Biochemist: How does the starting nanobody sit on its target, a HigA-family addiction module antidote protein from Acidobacteriota?

Target: MVMQEGNIQRRVRPTHPGAVLRHMLEELTTDERDQFATLTPKELAKRLGVPARAINELIHERRAMTADMAIRLSRVFKTTPDIWMNLQKAVDLWDAAQANKNQYAKLRPIAA

Starting design: EVQLVESGGGLVQAGGSLRLSCVASGITSLGFFMAWYRQPPGNERDWVATIIGGDELYADSVKGRFTVSRDNAKNTLYLQMNSLEPEDTATYYCWDLKHQIWGQGTLVTVSS

Here is the predicted structure of the unmutated complex.
């Protein structure tokens, strides 16, 4: 079940996929091999065929990872879309659980 | 120059365990985003597990049985595989996003 990823009594919010992307861009900018001299959010947006605002909002965690963006990123970074979508799913479940904890605690399983 | 070398594969009976290693050479540090993939005989490469900083993600088919980890001092990524099944038979590859390189693979054969 998806609830198992890092959800065993988590005390902190799961890492947002935008934060992952931000860290990756930071690492690529400091690559000692110079293959990706500087991969700015603007340059990444150009390679992805999306507006720069979409990348900037994503890396600042103001925009959710969508399936469309996950597929685009996976083509460029040779990841699978599942990785990006699972990160977003974990954040969404955490955020919902925090916001509605008392409401969810009242729900009971359907009897056998 | 920059290389990932997987090791630890072999023949194991169902229910058994193996620990795979992926050693990076020619670099000073592993990337933030590292992954394991596998390619079953005659099939495409499938995602298995990803480690992103301190977060771990797993494909549904391996959750609870496989654990990914890293040792940055040794530039090594690990995959602990428990409760192996014949369907886990594949060549296993590690992947480093920062350097955008694959290893050459290590074969795991799980016999019934």

Structural biologist: The structures and binding effects here are all computed, not measured. Numbering runs sequentially along each chain. The binder's CDR1 residues F32 and F33 cover target V20, H23, T79 and I83. In CDR2, D55 forms a salt bridge with target R10, while I52 and L57 lie against target helices. Framework W47 meets target T80, D82 and I83, and CDR3 reaches target M24, E27, F77 and K78, among others. Each candidate modifies the working design, the best so far, and replaces it only by improving on it.

Biochemist: Binder D55 also hydrogen-bonds to target T15, and L97 in CDR3 touches target M24 and F77. With D55->E and L97->Q, does the binder become less sticky?

Structural biologist: No, it is predicted to become stickier, making this the working design. The longer E55 keeps the salt bridge and adds a hydrogen bond to target T15's backbone, while Q97 bonds to target F77's backbone. Either new bond could help.

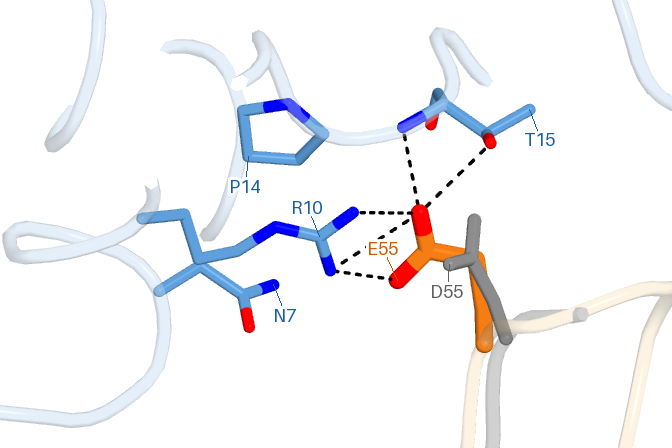
D55->E near target R10 and T15, with the old side chain gray, the new one orange and target residues blue. Here and below, any dashes link polar atoms that lie close in one sampled model; some don't hold up in repeat predictions, and the text doesn't count them.

Biochemist: Binder F32 touches target V20 and H23, and F33 now meets target M24, T79 and I83. If we make F32->L and F33->P, do we lose affinity?

Structural biologist: Yes, predicted affinity falls sharply, and no reliable binding arrangement emerges. Both aromatic rings go, and proline may distort CDR1.

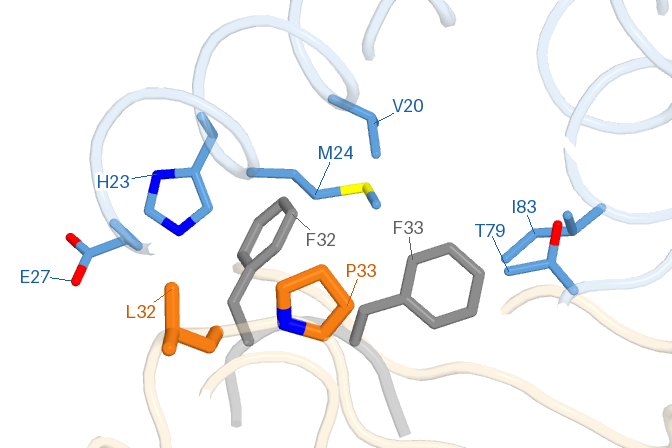
F32->L and F33->P beside target V20, H23, M24 and I83.

Biochemist: Binder F32 also makes a backbone hydrogen bond with target E27, while Y58 in CDR2 grazes target N86. Does binding survive F32->Q and Y58->F intact?

Structural biologist: No, it weakens greatly in the prediction, with no convincing placement. Polar glutamine may cover target V20 poorly, though Y58->F could contribute.

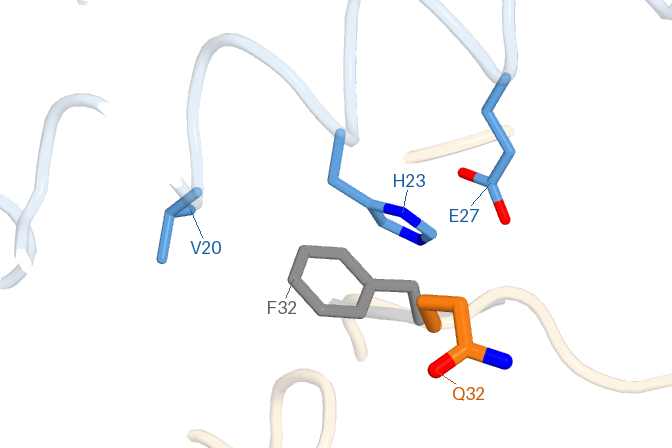
F32->Q beside target V20, H23 and E27.

Biochemist: Binder E55 holds target R10 and T15, and L57 rests against target I83, N86 and L87. What happens with E55->Q and L57->W?

Structural biologist: Modelled binding deteriorates badly. Neutral Q55 keeps the hydrogen bonds but loses the salt bridge. W57 additionally reaches target A90, while binder W47 loses target I83. Both lost charge and crowding could be responsible.

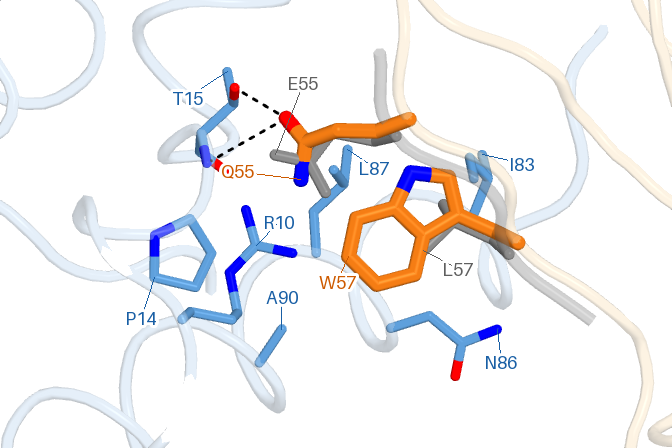
E55->Q and L57->W near target R10, T15, I83 and L87.

Biochemist: Is binding enhanced by F32->W, at target V20 and H23, plus E55->K, at target R10 and T15?

Structural biologist: No, it is predicted to be greatly diminished, leaving the contacts uncertain. Lysine probably repels target R10, and tryptophan may be too bulky.

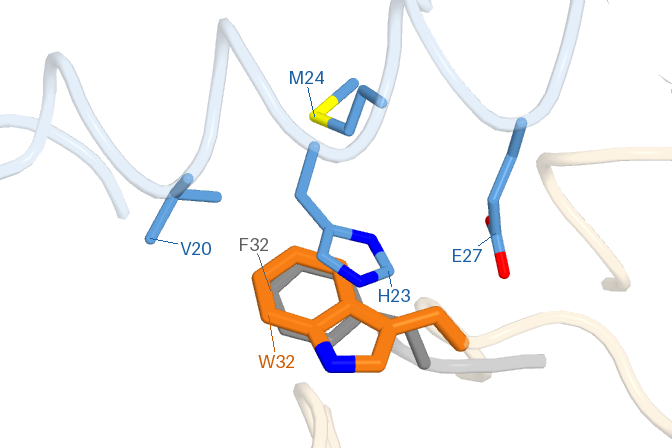
F32->W beside target V20, H23, M24 and E27.

Biochemist: Binder K98 in CDR3 lies against target E27, and E55 pairs with target R10. Would you estimate that E55->A with K98->S strengthens, weakens or preserves binding?

Structural biologist: It weakens it severely, by this computed estimate, and the binder finds no dependable position. Alanine cannot replace glutamate's polar bonds, and serine may be too short to reach target E27.

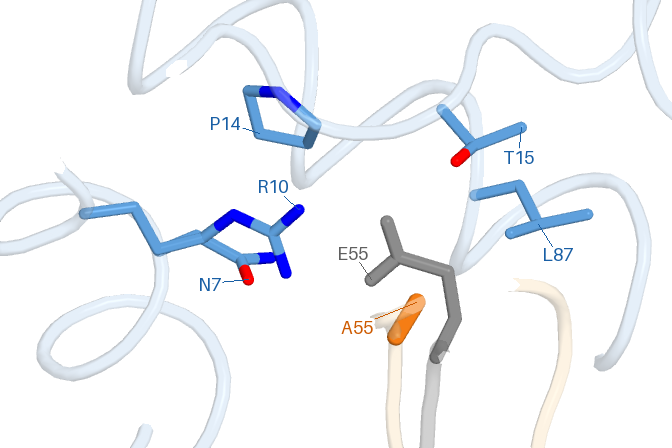
E55->A near target R10, P14 and T15.

Biochemist: Binder E55 and Q97 hydrogen-bond to the target backbone at T15 and F77, respectively. Do E55->L and Q97->I make the binder less sticky?

Structural biologist: Yes, much less sticky in the prediction. L55 touches only target L87, I97 meets target M24, F77 and T79, and binder F32 loses target V20. Hydrophobic contact apparently fails to repay the lost salt bridge and hydrogen bonds.

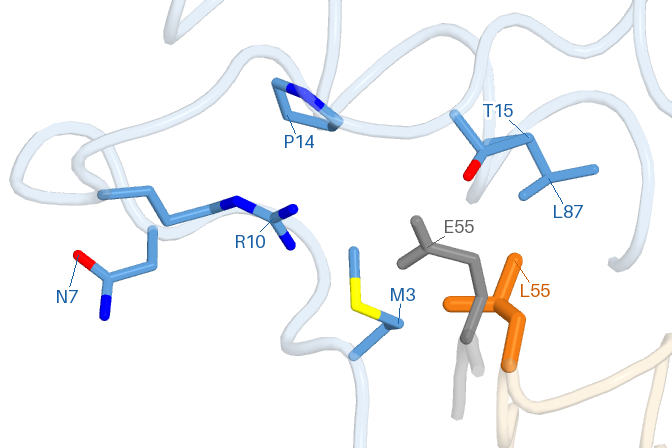
E55->L near target R10, T15 and L87.

Biochemist: If we change those same hydrogen-bonding residues with E55->Y and Q97->N, do we lose affinity?

Structural biologist: Yes, computed affinity drops steeply, with no trustworthy complex to inspect. Tyrosine lacks the charge to pair with target R10, and the shorter asparagine may miss target F77's backbone.

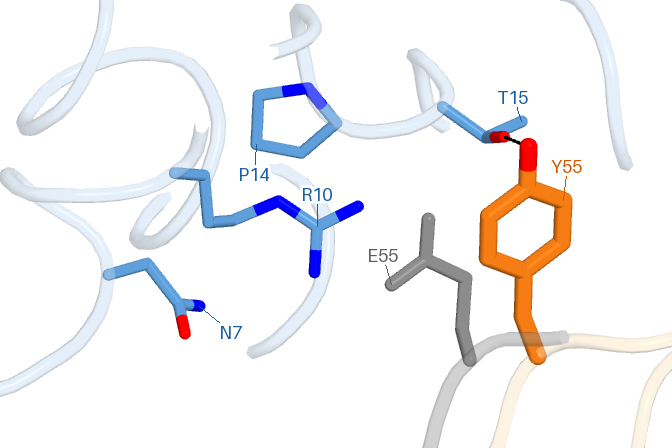
E55->Y near target N7, R10 and T15.

Biochemist: Binder T50 in CDR2 contacts target I83, and K98 contacts target E27. Does binding survive T50->D and K98->R intact?

Structural biologist: No, it is predicted to weaken. R98 gains hydrogen bonds to target T30 and the backbone of target E27, but D50 only skims target I83, and binder W47 loses target D82 and I83. A carboxylate beside that hydrophobic isoleucine may cost more than the new bonds return.

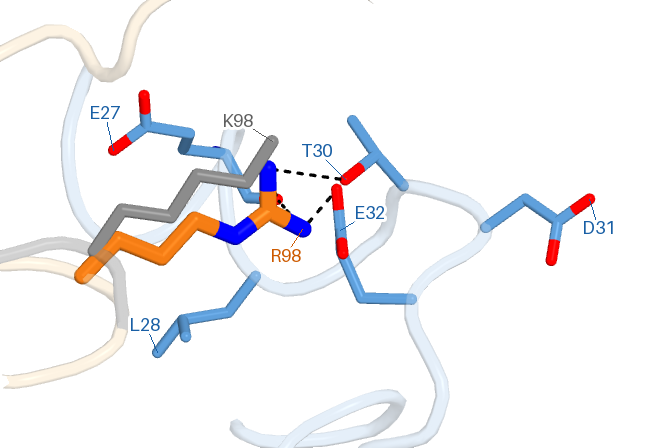
K98->R beside target E27, T30 and D31.

Biochemist: Binder F33 covers target M24, T79 and I83, while H99 in CDR3 has no lasting contact. What happens when the binder carries F33->M and H99->R?

Structural biologist: Predicted binding improves greatly, and this becomes the working design. M33 keeps all three partners, framework Y37 gains target T80, and binder Q100 trades a backbone bond to target F77 for contact with target K78. Flexible methionine may let the surfaces settle together. R99 makes no persistent contact, but could help indirectly.

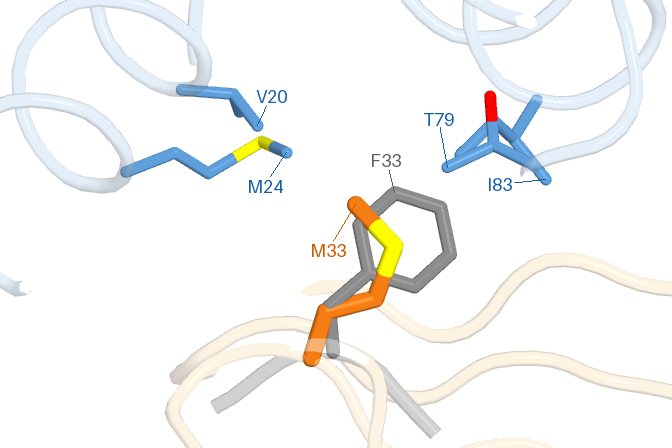
F33->M beside target V20, M24, T79 and I83.

Biochemist: Binder T50 sits against target I83, and I52 against target V20. Is binding enhanced by T50->V and I52->D?

Structural biologist: No, modelled binding is much diminished. Both positions keep their partners, but binder M33 loses target T79 and I83. Placing a charge against hydrophobic target V20 is a plausible cause, although the valine may share the blame.

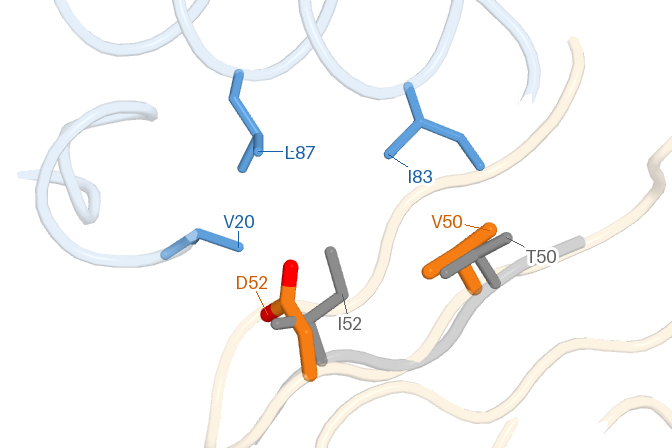
I52->D and T50->V beside target V20, I83 and L87.

Biochemist: Binder Y58 brushes target N86, and W95 in CDR3 leans on target K78. What is your estimate for Y58->S with W95->I: stronger, weaker or unchanged?

Structural biologist: Far weaker, by this prediction. Neither replacement holds a contact and the binder shifts, with its M33 losing target T79 and I83, and its Y37 losing target T80. One or both rings may brace the binder's orientation.

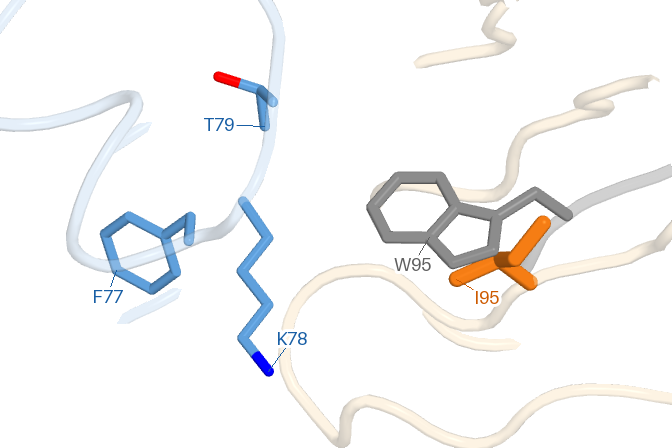
W95->I near target F77, K78 and T79.

Biochemist: Binder F32 covers target V20 and H23, while E55 now touches target L87 as well as R10 and T15. With F32->H and E55->I, is the binder less sticky?

Structural biologist: Yes, it is expected to be far less sticky. H32 loses target V20, and I55 touches target T15 and L87 without any salt bridge or hydrogen bond. Either loss could matter.

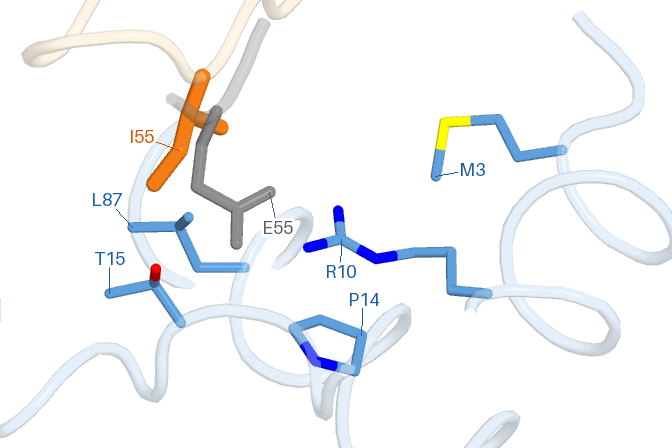
E55->I near target R10, T15 and L87.

Biochemist: Binder M33 meets target M24, T79 and I83, and E55 bridges to target R10. If we restore the starting residues with M33->F and E55->D, do we lose affinity?

Structural biologist: Yes, predicted affinity falls a long way. D55 bonds to target T15 but misses R10 here. F33 adds target V20, while binder W47 loses target T80. Aspartate made the salt bridge in the starting design, so its shorter reach may be marginal, and the rigid ring may also fit less well.

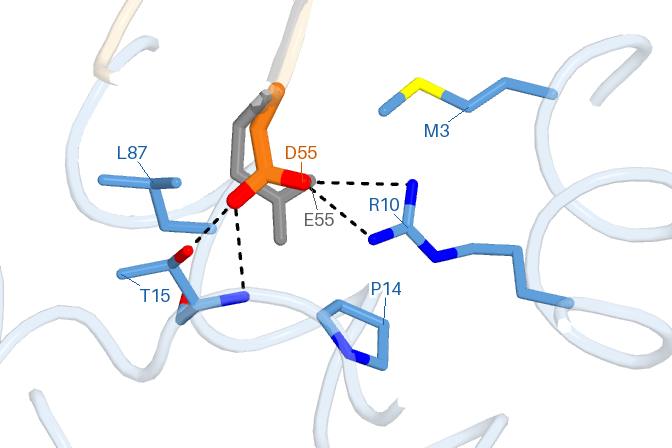
E55->D near target R10, P14 and T15.

Biochemist: Binder I52 contacts target V20, and Y58 only just reaches target N86. Does binding survive I52->D and Y58->W intact?

Structural biologist: No, computed binding weakens drastically. D52 merely brushes target V20 and L87, W58 adds no firm contact, and binder M33 loses target T79. This again suggests that aspartate suits the hydrophobic patch poorly, though neither candidate isolates it.

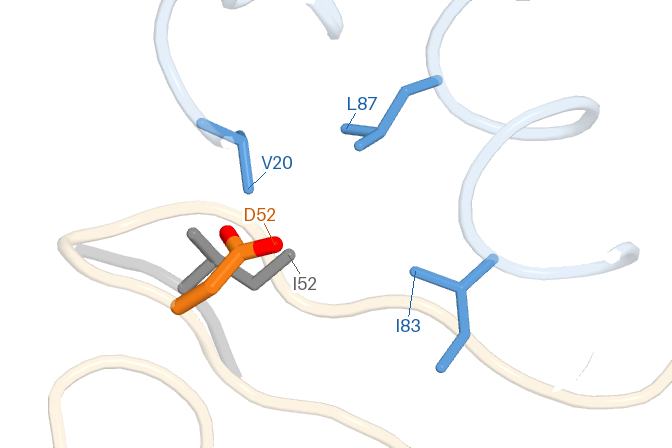
I52->D beside target V20, I83 and L87.

Biochemist: Binder F32 lies over target V20 and H23, while E56 in CDR2 has no regular target partner. What happens with F32->M and E56->R?

Structural biologist: Binding is predicted to deteriorate. M32 keeps the old contacts and adds target M24, and R56 stays unengaged, so the contacts don't explain the decline. The loss of a flat ring or the charge reversal might matter.

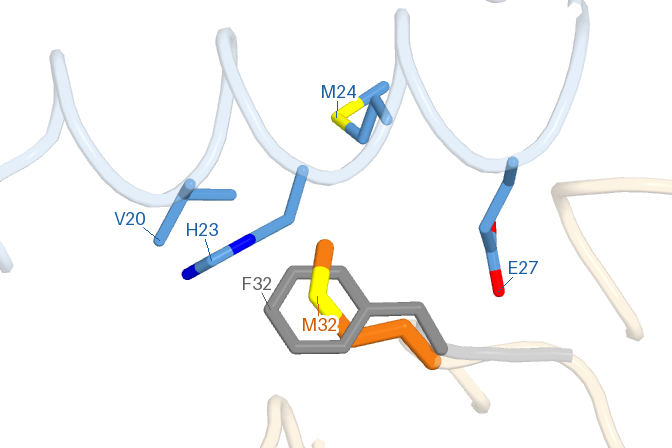
F32->M beside target V20, H23, M24 and E27.

Biochemist: Binder E55 engages target R10 and T15, and L57 touches target I83 and L87. Is binding enhanced by E55->H and L57->Y?

Structural biologist: No, it is heavily diminished in the prediction. H55 retains only a hydrogen bond to target T15. Y57 keeps leucine's partners, but binder M33 and W47 both lose target I83. The missing salt bridge probably hurts, and tyrosine may displace its neighbors.

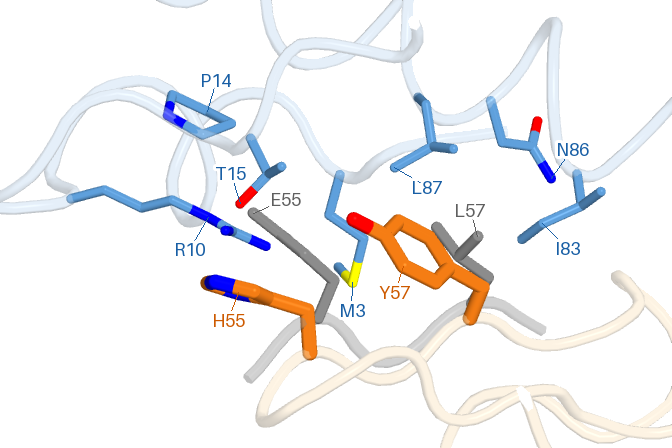
E55->H and L57->Y near target R10, T15, I83 and L87.

Biochemist: Binder M33 spans target M24, T79 and I83, whereas G54 in CDR2 makes no stable contact. Would you expect M33->I with G54->P to strengthen, weaken or preserve binding?

Structural biologist: It roughly preserves predicted binding, so the working design stays. I33 keeps only target M24, which binder Q97 loses, and P54 grazes target T15. Proline might offset the lost packing by stiffening CDR2, or those contacts may be dispensable.

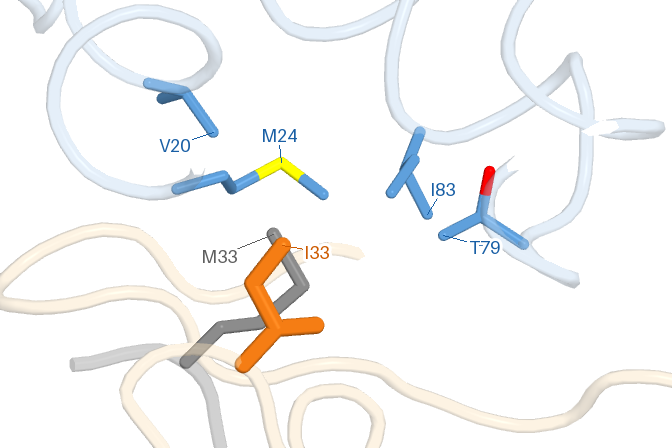
M33->I beside target M24, T79 and I83.

Biochemist: Binder I52 rests on target V20, and G54 remains without a partner. With I52->V and G54->P, does the binder become less sticky?

Structural biologist: No, it is modelled as stickier and becomes the working design. V52 still meets target V20, P54 lightly touches target T15, and binder Q97 gains packing against target F77. A smaller hydrophobic side chain or a stiffer loop may improve the fit, but neither mutation is isolated.

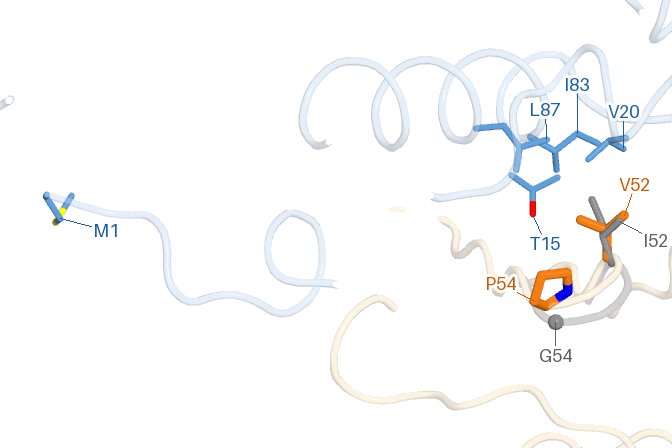
I52->V and G54->P near target T15, V20 and L87.

Biochemist: Which design comes out best overall?

Structural biologist: That last candidate, predicted to bind far better than the start. It carries F33->M, I52->V, G54->P, D55->E, L97->Q and H99->R.

Final design: EVQLVESGGGLVQAGGSLRLSCVASGITSLGFMMAWYRQPPGNERDWVATIVGPEELYADSVKGRFTVSRDNAKNTLYLQMNSLEPEDTATYYCWDQKRQIWGQGTLVTVSS

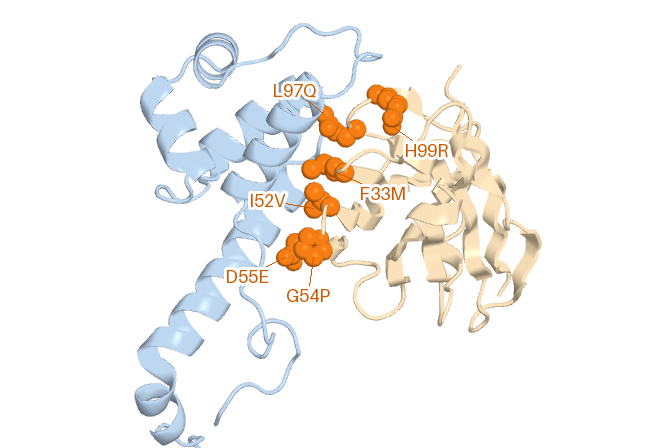
The final complex, with the target pale blue, the binder pale orange and side chains that differ from the start as orange spheres.

Biochemist: What does this target want from a binder?

Structural biologist: The predictions favor a hydrophobic center flanked by polar anchors, although paired mutations leave individual roles inferred. The most consistent preference is glutamate at binder position 55, pairing with target R10 and hydrogen-bonding to target T15. Every candidate that replaces it fares far worse. On the other flank, binder Q97 offers an amide to target F77's backbone.

Between them, the predictions favor binder F32 over target V20 and H23, and a nonaromatic hydrophobic residue such as methionine at 33. Compact, uncharged binder residues at 50, 52 and 57 suit target V20, I83 and L87, while proline at 54 and arginine at 99 accompany gains. Binder Y37 and W47 supply aromatic cover around target T80, and binder W95 seems worth keeping.

The changes to avoid, on these predictions, are replacing binder E55 or F32, putting aspartate at 50 or 52, and fitting large rings at 57. Extra contacts at one position deserve caution when binder M33 or W47 loses its hold on target I83 in exchange.